# Editing a nanobody against a bacterial nucleotidyltransferase domain protein

The target is a bacterial polymerase beta nucleotidyltransferase domain-containing protein, or possibly one domain of it: MEDKKLKSFCKKNNIELLVLFGSYVSGKVQPESDIDIAIKLKRSSEISKLDLIYKLDDLFNGKNIDLVNLTKDTDPLLLYEVFFSGKLLYEEYSGLFGKEKLKAWKLYIDSEKFRAVQRKYLKEFVERVYNVL

The starting nanobody, numbered sequentially along its chain: QVQLQESGGGLVQAGGSLRLSCAASGYSFRTLIMGWYRQAPGKEREFVAAIESGYDTDYADSVKGRFTISRDNAKNTVYLQMNSLKPEDTAVYYCAALIRLSGTYKIYWGQGTQVTVSS

Predicted starting complex, target first:
């Protein structure tokens, strides 16, 4: 994919960050796998997710796109996957991806206490079920 | 396996300075983010500072202007220069790192180093 074409697309559609993640980055691609794309929009953007998917489909040679719009409400585990292991394709300003990685880091670590409690509860529940069976 | 080792803690008078270091060691790994957390007696662990591989930084409001984080990517080492230290900075300081190893990303923690600031 040409850098100029992607840059022009992102500017035209008010995208400040575009990141490839999931199976295409991990190398666990199946023939029918969707391309997992995460975007962060400028605050004033009104473009629909469906419109973006159609436009991105053209950029990625007609492959199916699974698009995630990153917001303040995005699940911390998804932010982790996108920013820790994702591949940056476009950022509007130098350092934007780095700053977002640091934000995702803080949120992931700050939420670890709650995730640890959840894991312990689920483990104890499974163990009780196994003891009944 | 990757290990993190902190150094540079100790006892210092209020207004003084300390420099903490944390080195990551192991086989065939990359550090993406390195940072510092601290835990004072009876308190929750709190964020102090972090730096990513491209040198973008973040600081807790309580340490901005007094602490400076830096890194040496070739040595996989992070530094925390702590100036104008206050008794409120007394805590165990933990190094944390996001490390890529064998295609996976994991968070590693050091054992901690004590910083004590006397009035």
């Amino acid at each position: 994919m040409e850098d100029k074409k992607l840059k022009s697309f992102c500017k035209k559609n008010n995208i400040e960050l575009l990141v490839l993640f999931g199976s295409y980055v991990s190398g666990k691609v199946q023939p029918e796998s969707d391309i997992d794309i995460a975007i962060k929009l400028k605050r004033s953007s009104e473009i629909s997710k469906l419109d973006l998917i159609y436009k991105l489909d053209d950029l990625f040679n007609g492959k199916n796109i699974d698009l995630v719009n990153l917001t303040k409400d995005t699940d911390p585990l998804l932010l982790y996957e996108v920013f820790f292991s994702g591949k940056l394709l476009y950022e509007e300003y130098s350092g934007l991806f780095g700053k977002e990685k640091l934000k995702a880091w803080k949120l992931y670590i700050d939420s670890e206490k709650f995730r640890a409690v959840q894991r312990k509860y689920l483990k104890e529940f499974v163990e009780r079920v196994y003891n009944v069976l | 396996q990757v290990q993190l080792q902190e150094s540079g803690g100790g006892l210092v008078q209020a207004g003084g300075s300390l420099r903490l270091s944390c080195a990551a060691s192991g086989y065939s790994f990359r550090t993406l983010i390195m940072g510092w957390y601290r835990q004072a007696p009876g308190k929750e662990r709190e964020f102090v500072a972090a730096i990513e591989s491209g040198y973008d930084t973040d600081y807790a409001d309580s340490v901005k202007g007094r602490f400076t984080i830096s890194r040496d990517n070739a040595k996989n080492t992070v530094y925390l220069q702590m100036n104008s230290l206050k008794p409120e900075d007394t805590a165990v300081y933990y190094c944390a790192a996001l490390i890529r190893l064998s295609g996976t990303y994991k968070i590693y923690w050091g054992q901690g180093t004590q910083v004590t600031v006397s009035s």

Every structure and binding outcome here is a computational prediction, and none comes from an experiment.

## Tyrosine 105 to arginine

With tyrosine 105 changed to arginine in CDR3, the binder is expected to bind about as tightly as before. The tyrosine rests against target Phe84 and Ser85 and makes a backbone hydrogen bond to Tyr80. The arginine instead forms a salt bridge with target Asp66, and the nanobody docks differently. The trade brings no clear gain, so the starting design remains the parent sequence, the one on which the next edit is made.

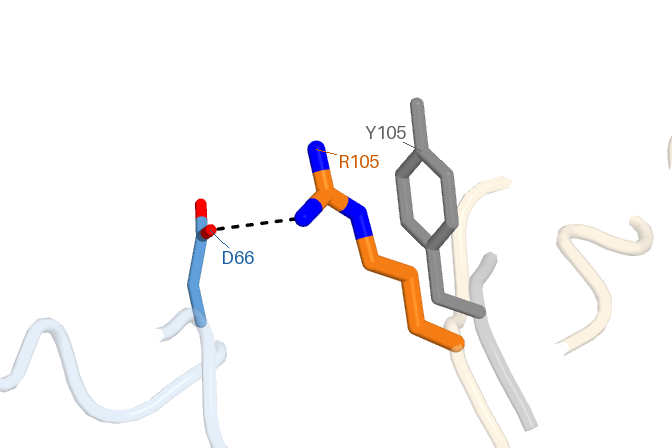
Tyrosine 105 to arginine near target Asp66, with the old binder overlaid on the new pose, the old side chain gray, the new one orange and the target blue. Throughout, dashed lines are the polar contacts of just the one model drawn; the description keeps to bonds found in a majority of the models.

## Isoleucine 107 to leucine

Changing isoleucine 107 to leucine gives a far looser predicted hold than the parent sequence has. This CDR3 isoleucine nestles against target Trp105, Tyr108 and Ile109, while the leucine design has no reliable docking position. Both side chains are hydrophobic and equal in size, so the branching pattern probably matters. Isoleucine stays.

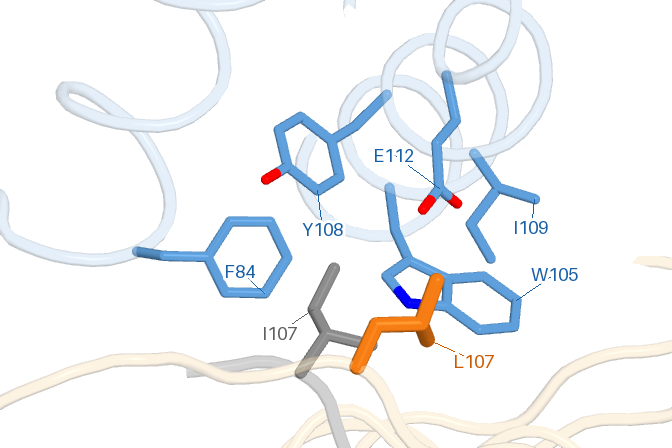
Isoleucine 107 to leucine, with target Trp105, Tyr108 and Ile109.

## Isoleucine 51 to tryptophan

For the isoleucine 51 to tryptophan design, modelled binding deteriorates sharply. The isoleucine, in CDR2, only grazes target Leu102, yet replacing it leaves no convincing complex. The bulky ring may disturb the nanobody's own packing, and the edit is dropped.

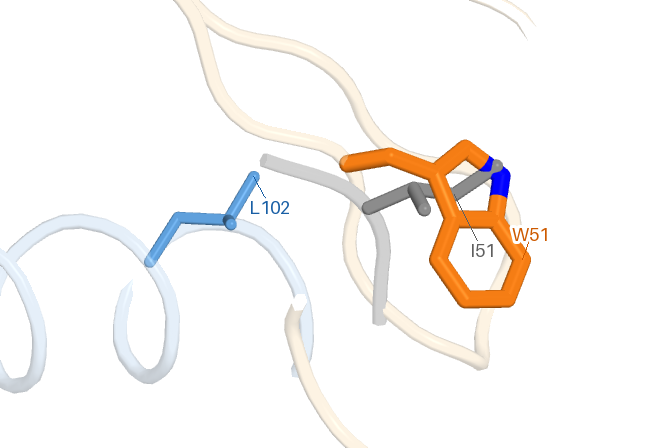
Isoleucine 51 to tryptophan, beside target Leu102.

## Tyrosine 105 to histidine

In the predictions, tyrosine 105 to histidine appears to compromise binding. The binder can no longer be placed with confidence, perhaps because the smaller, more polar ring covers target Phe84 and Ser85 less well without offering arginine's alternative salt bridge. Tyrosine stays.

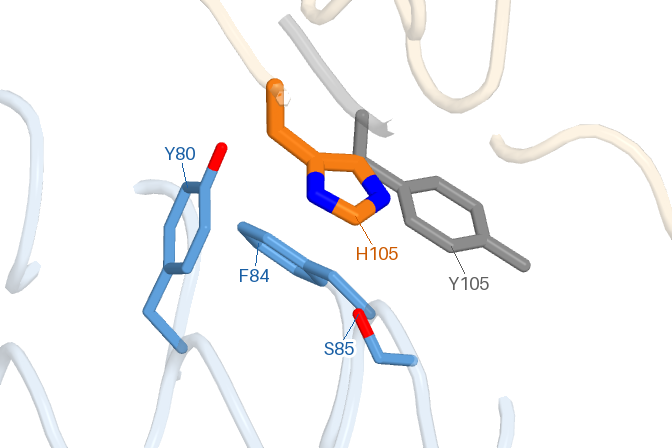
Tyrosine 105 to histidine, with target Tyr80, Phe84 and Ser85.

## Serine 53 to tyrosine

The serine 53 to tyrosine edit seems to hurt predicted binding badly. The small CDR2 serine brushes target Lys101, and with tyrosine the docking becomes uncertain. There may be too little room for a ring here, so the parent sequence stands.

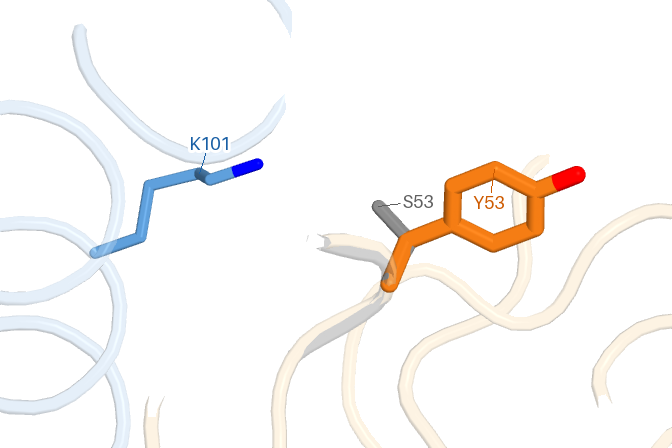
Serine 53 to tyrosine near target Lys101, overlaid on the parent's pose.

## Threonine 57 to valine

Threonine 57 to valine, also in CDR2, is predicted to impair binding. Threonine makes only glancing contact with target Leu102, which does not explain why the valine design lacks a dependable pose. The two have similar shapes, suggesting a role for the lost hydroxyl group. Threonine is retained.

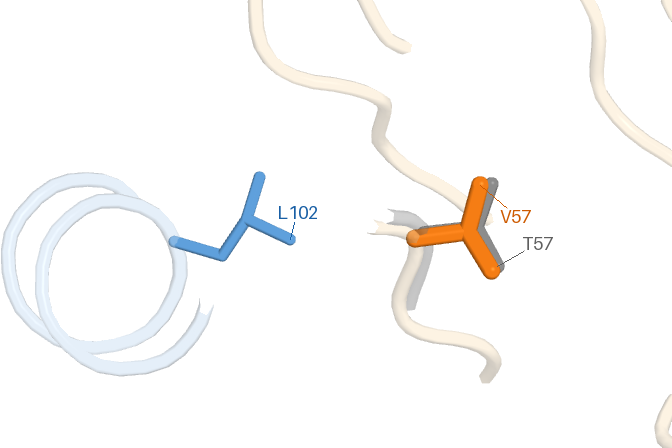
Threonine 57 to valine, beside target Leu102.

## Aspartate 56 to asparagine

With aspartate 56 changed to asparagine, the binder is expected to bind more tightly. The CDR2 aspartate lies against target Gly98, while asparagine also reaches Lys99 and the loop residue Gly95. A neutral amide is probably easier to tuck against this surface than a charged group that holds water strongly. This design becomes the parent sequence.

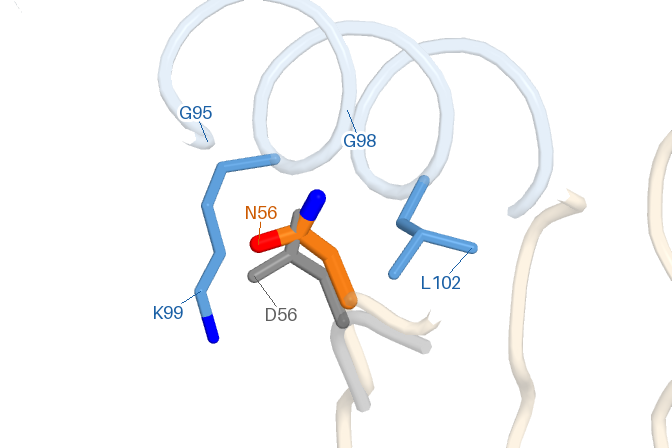
Aspartate 56 to asparagine, with target Gly95, Gly98, Lys99 and Leu102.

## Leucine 98 to alanine

Judged against the new parent sequence, the leucine 98 to alanine design has a much looser computed hold. The CDR3 leucine touches the rings of target Phe84 and Trp105. Trimming it to a methyl group plausibly leaves a gap, and no trustworthy pose emerges. The parent sequence is unchanged.

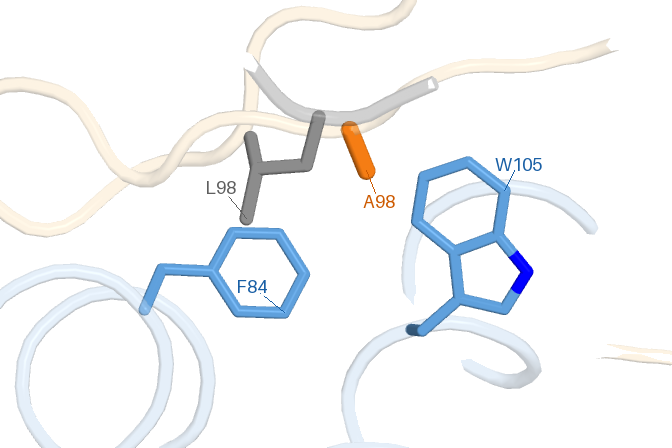
Leucine 98 to alanine near target Phe84 and Trp105, overlaid on the parent's pose.

## Glutamate 52 to tryptophan

For the glutamate 52 to tryptophan design, predicted binding deteriorates greatly. This CDR2 glutamate sits against target Gly98 and Leu102 and forms a salt bridge with Lys101. Tryptophan removes the charge and adds bulk, and either could explain why the complex is no longer well defined. Glutamate stays.

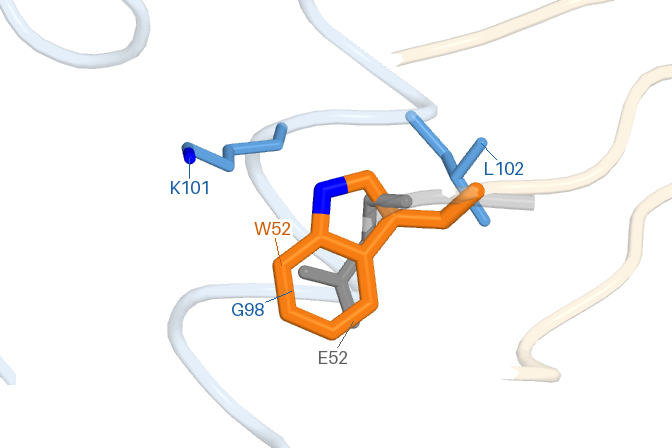
Glutamate 52 to tryptophan, with target Gly98, Lys101 and Leu102.

## Asparagine 56 to isoleucine

Asparagine 56 to isoleucine appears to boost modelled binding. Isoleucine meets the same target residues, Gly95, Gly98 and Lys99. Elsewhere, binder Ile33 picks up contact with target Leu102 as binder Asp58 loses it, and hydrogen bonds from binder Tyr37 to target Trp105 and from binder Tyr105 to target Tyr80 disappear.

Those shifts do not obviously add up to a gain. One reading is that the target's glycines expose a flat patch that a nonpolar side chain covers well, which fits the progression from aspartate through asparagine to isoleucine. Ile56 joins the parent sequence.

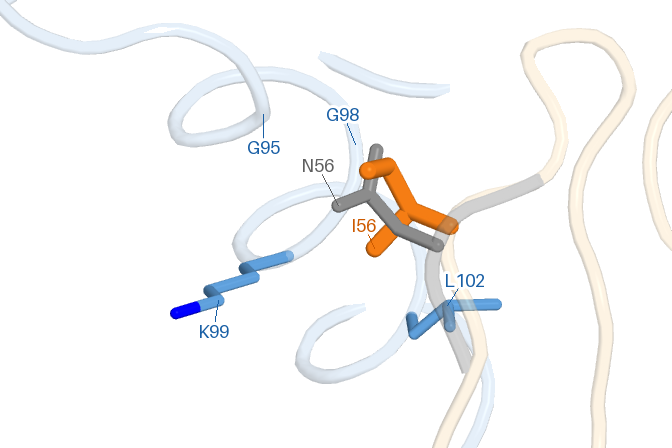
Asparagine 56 to isoleucine, with target Gly95, Gly98, Lys99 and Leu102.

## Leucine 32 to aspartate, tyrosine 55 to glycine, leucine 98 to alanine and lysine 106 to aspartate

Together, these four edits seem to help predicted binding. In CDR1, Leu32 only skims target Phe84, whereas aspartate settles against it and forms a salt bridge with target Lys101, which binder Glu52 gives up. Ala98 keeps contact with target Phe84 but loses Trp105. Binder position 106, in CDR3, goes from no lasting contact to a light touch on target Tyr80, and position 55, in CDR2, has no lasting contact either way.

Other binder residues gain partners: Ile33 reaches target Phe84, Ile56 reaches target Leu102, and Tyr37 hydrogen bonds to target Asp110. Alanine 98 is very costly as a lone edit in an earlier parent, so its new surroundings may compensate for it. This comparison cannot credit any single edit, and all four pass into the parent sequence.

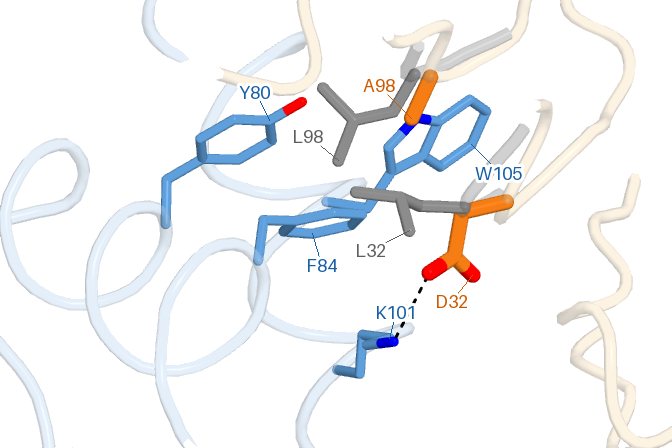
Leucine 98 to alanine and leucine 32 to aspartate, with target Tyr80, Phe84, Lys101 and Trp105.

## Isoleucine 33 to valine, alanine 50 to leucine, isoleucine 56 to leucine and isoleucine 107 to phenylalanine

This set of hydrophobic swaps is predicted to impair binding. Val33 in CDR1 keeps isoleucine's partners, and Leu50 in CDR2 adds target Leu102 and Lys106 to alanine's contact with Trp105. Leu56 trades target Leu102 for Lys99, while Phe107 loses target Tyr80 and Tyr108.

Binder Ala98 now touches target Trp105, but binder Tyr37 loses both that ring and its hydrogen bond to target Asp110. The losses may outweigh the gains, though no one edit can be blamed. None is kept.

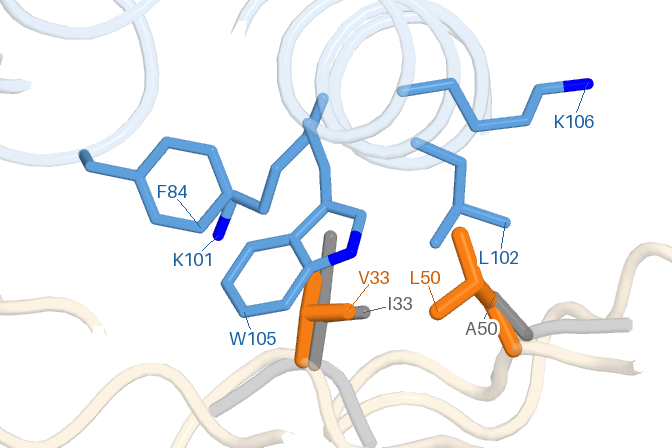
Isoleucine 33 to valine and alanine 50 to leucine, with target Phe84, Lys101, Leu102, Trp105 and Lys106.

## Glycine 35 to isoleucine, glutamate 52 to isoleucine, aspartate 58 to leucine and alanine 97 to tyrosine

With these four edits, the binder is expected to bind far less tightly. In the parent sequence, Gly35 in CDR1 and Ala97 in CDR3 just reach target Trp105. In CDR2, Glu52 lies on target Gly98 and Leu102, and Asp58 grazes target Leu102 and Lys106. The edited binder finds no credible placement. Crowding near the tryptophan or the loss of negative charge near the target's lysines could be responsible, and the set is discarded.

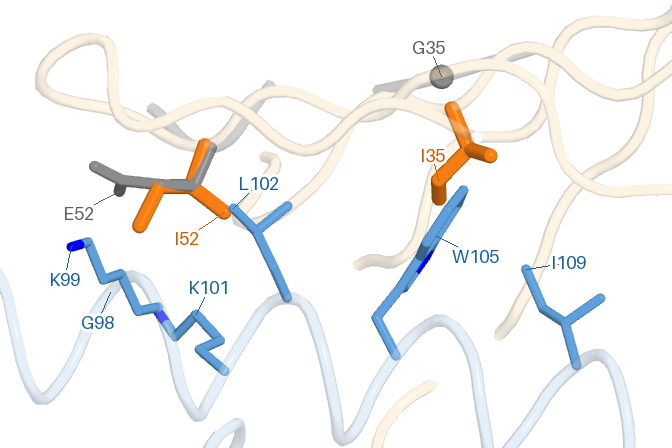
Glutamate 52 to isoleucine and glycine 35 to isoleucine near target Gly98, Lys101, Leu102 and Trp105, overlaid on the parent's pose.

## Aspartate 106 to lysine

Returning binder aspartate 106 to lysine gives a looser predicted hold than the parent sequence has. Both residues only brush target Tyr80, so the contacts do not explain the difference. A longer-range preference for negative charge near this lysine-rich site is one possibility. The reversal isolates one of the four edits adopted together and suggests that Asp106 contributes, so it stays.

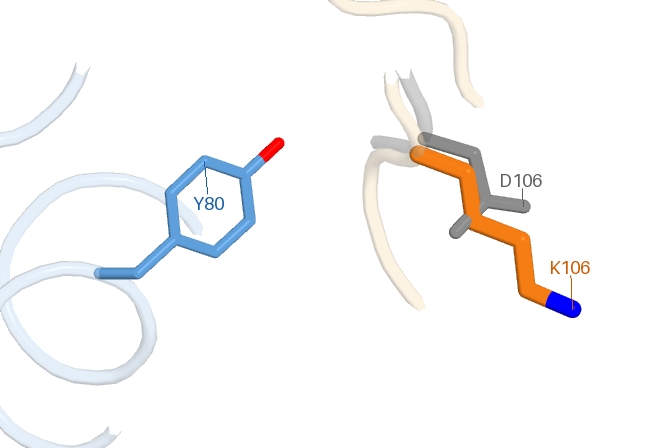
Aspartate 106 to lysine, beside target Tyr80.

## Glycine 35 to phenylalanine

For the glycine 35 to phenylalanine design, computed binding deteriorates severely. Glycine sits at the edge of contact with target Trp105, and adding a ring leaves the docking unresolved. The target's tryptophan probably needs the space that glycine leaves open, which also fits the design containing isoleucine here. Glycine remains.

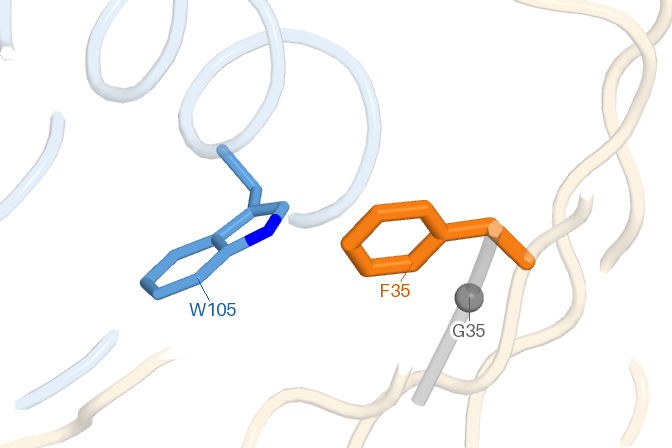
Glycine 35 to phenylalanine, beside target Trp105.

## Aspartate 32 to arginine, isoleucine 33 to leucine, isoleucine 51 to leucine and alanine 96 to serine

In the predictions, this combination appears to compromise binding. Arg32 loses aspartate's contact with target Phe84 and its salt bridge to target Lys101, which pairs with binder Glu52 again. Binder Leu33, Leu51 and Ser96 (in CDR3) keep their predecessors' contacts, but binder Ile107 slips off target Trp105. Reversing a charge beside a lysine is a plausible cause, although it is not tested alone. The parent sequence stands.

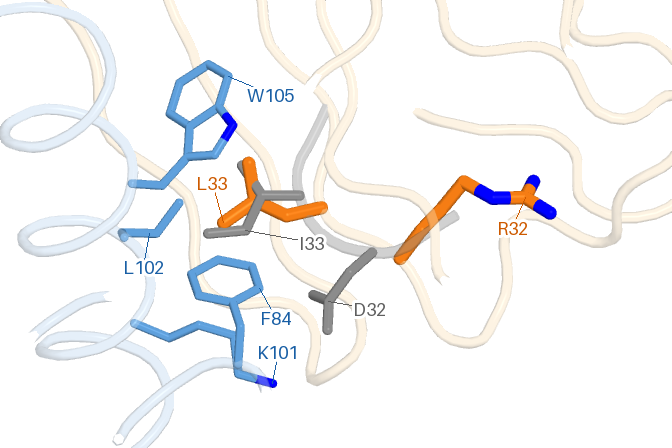
Isoleucine 33 to leucine and aspartate 32 to arginine, with target Phe84, Lys101, Leu102 and Trp105.

## The final design

The best design carries Asp32, Gly55, Ile56, Ala98 and Asp106. It is predicted to bind far better than the starting nanobody, and its interface is modelled with confidence.

Its sequence is: QVQLQESGGGLVQAGGSLRLSCAASGYSFRTDIMGWYRQAPGKEREFVAAIESGGITDYADSVKGRFTISRDNAKNTVYLQMNSLKPEDTAVYYCAAAIRLSGTYDIYWGQGTQVTVSS

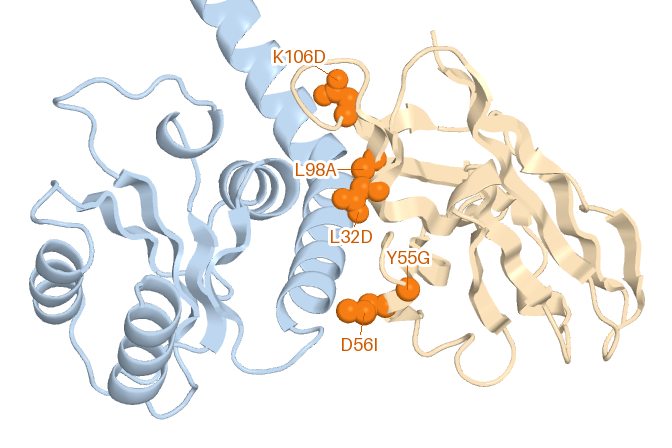
The whole final complex, with the target pale blue, the binder pale orange and side chains that differ from the start shown as orange spheres.

## What this target wants from a binder

The predictions favor a closely fitted hydrophobic surface around the helical target residues Trp105 and Ile109, supplied by binder Ile33, Ala50, Ala96 and Ile107 and framework Tyr37, Phe47 and Trp109. Shape seems to count, since even leucine substitutes poorly for Ile107. Binder Tyr105 and Ala98 help cover target Phe84, and hydrogen bonds link binder Tyr105 to target Tyr80 and binder Tyr37 to target Asp110.

Over target Gly95 and Gly98, the predictions prefer isoleucine at binder position 56 to asparagine or aspartate. They also favor acidic residues at binder positions 32, 52 and 106, although Asp32, the partner of target Lys101, is only tested alongside other edits.

The main thing to avoid is added bulk at binder positions 35, 51, 52 and 53, where aromatic replacements all sharply weaken predicted binding. Thr57 is best left alone, and shortening Leu98 is supported only in combination. Against this target, a residue that makes little contact does not necessarily have room to grow.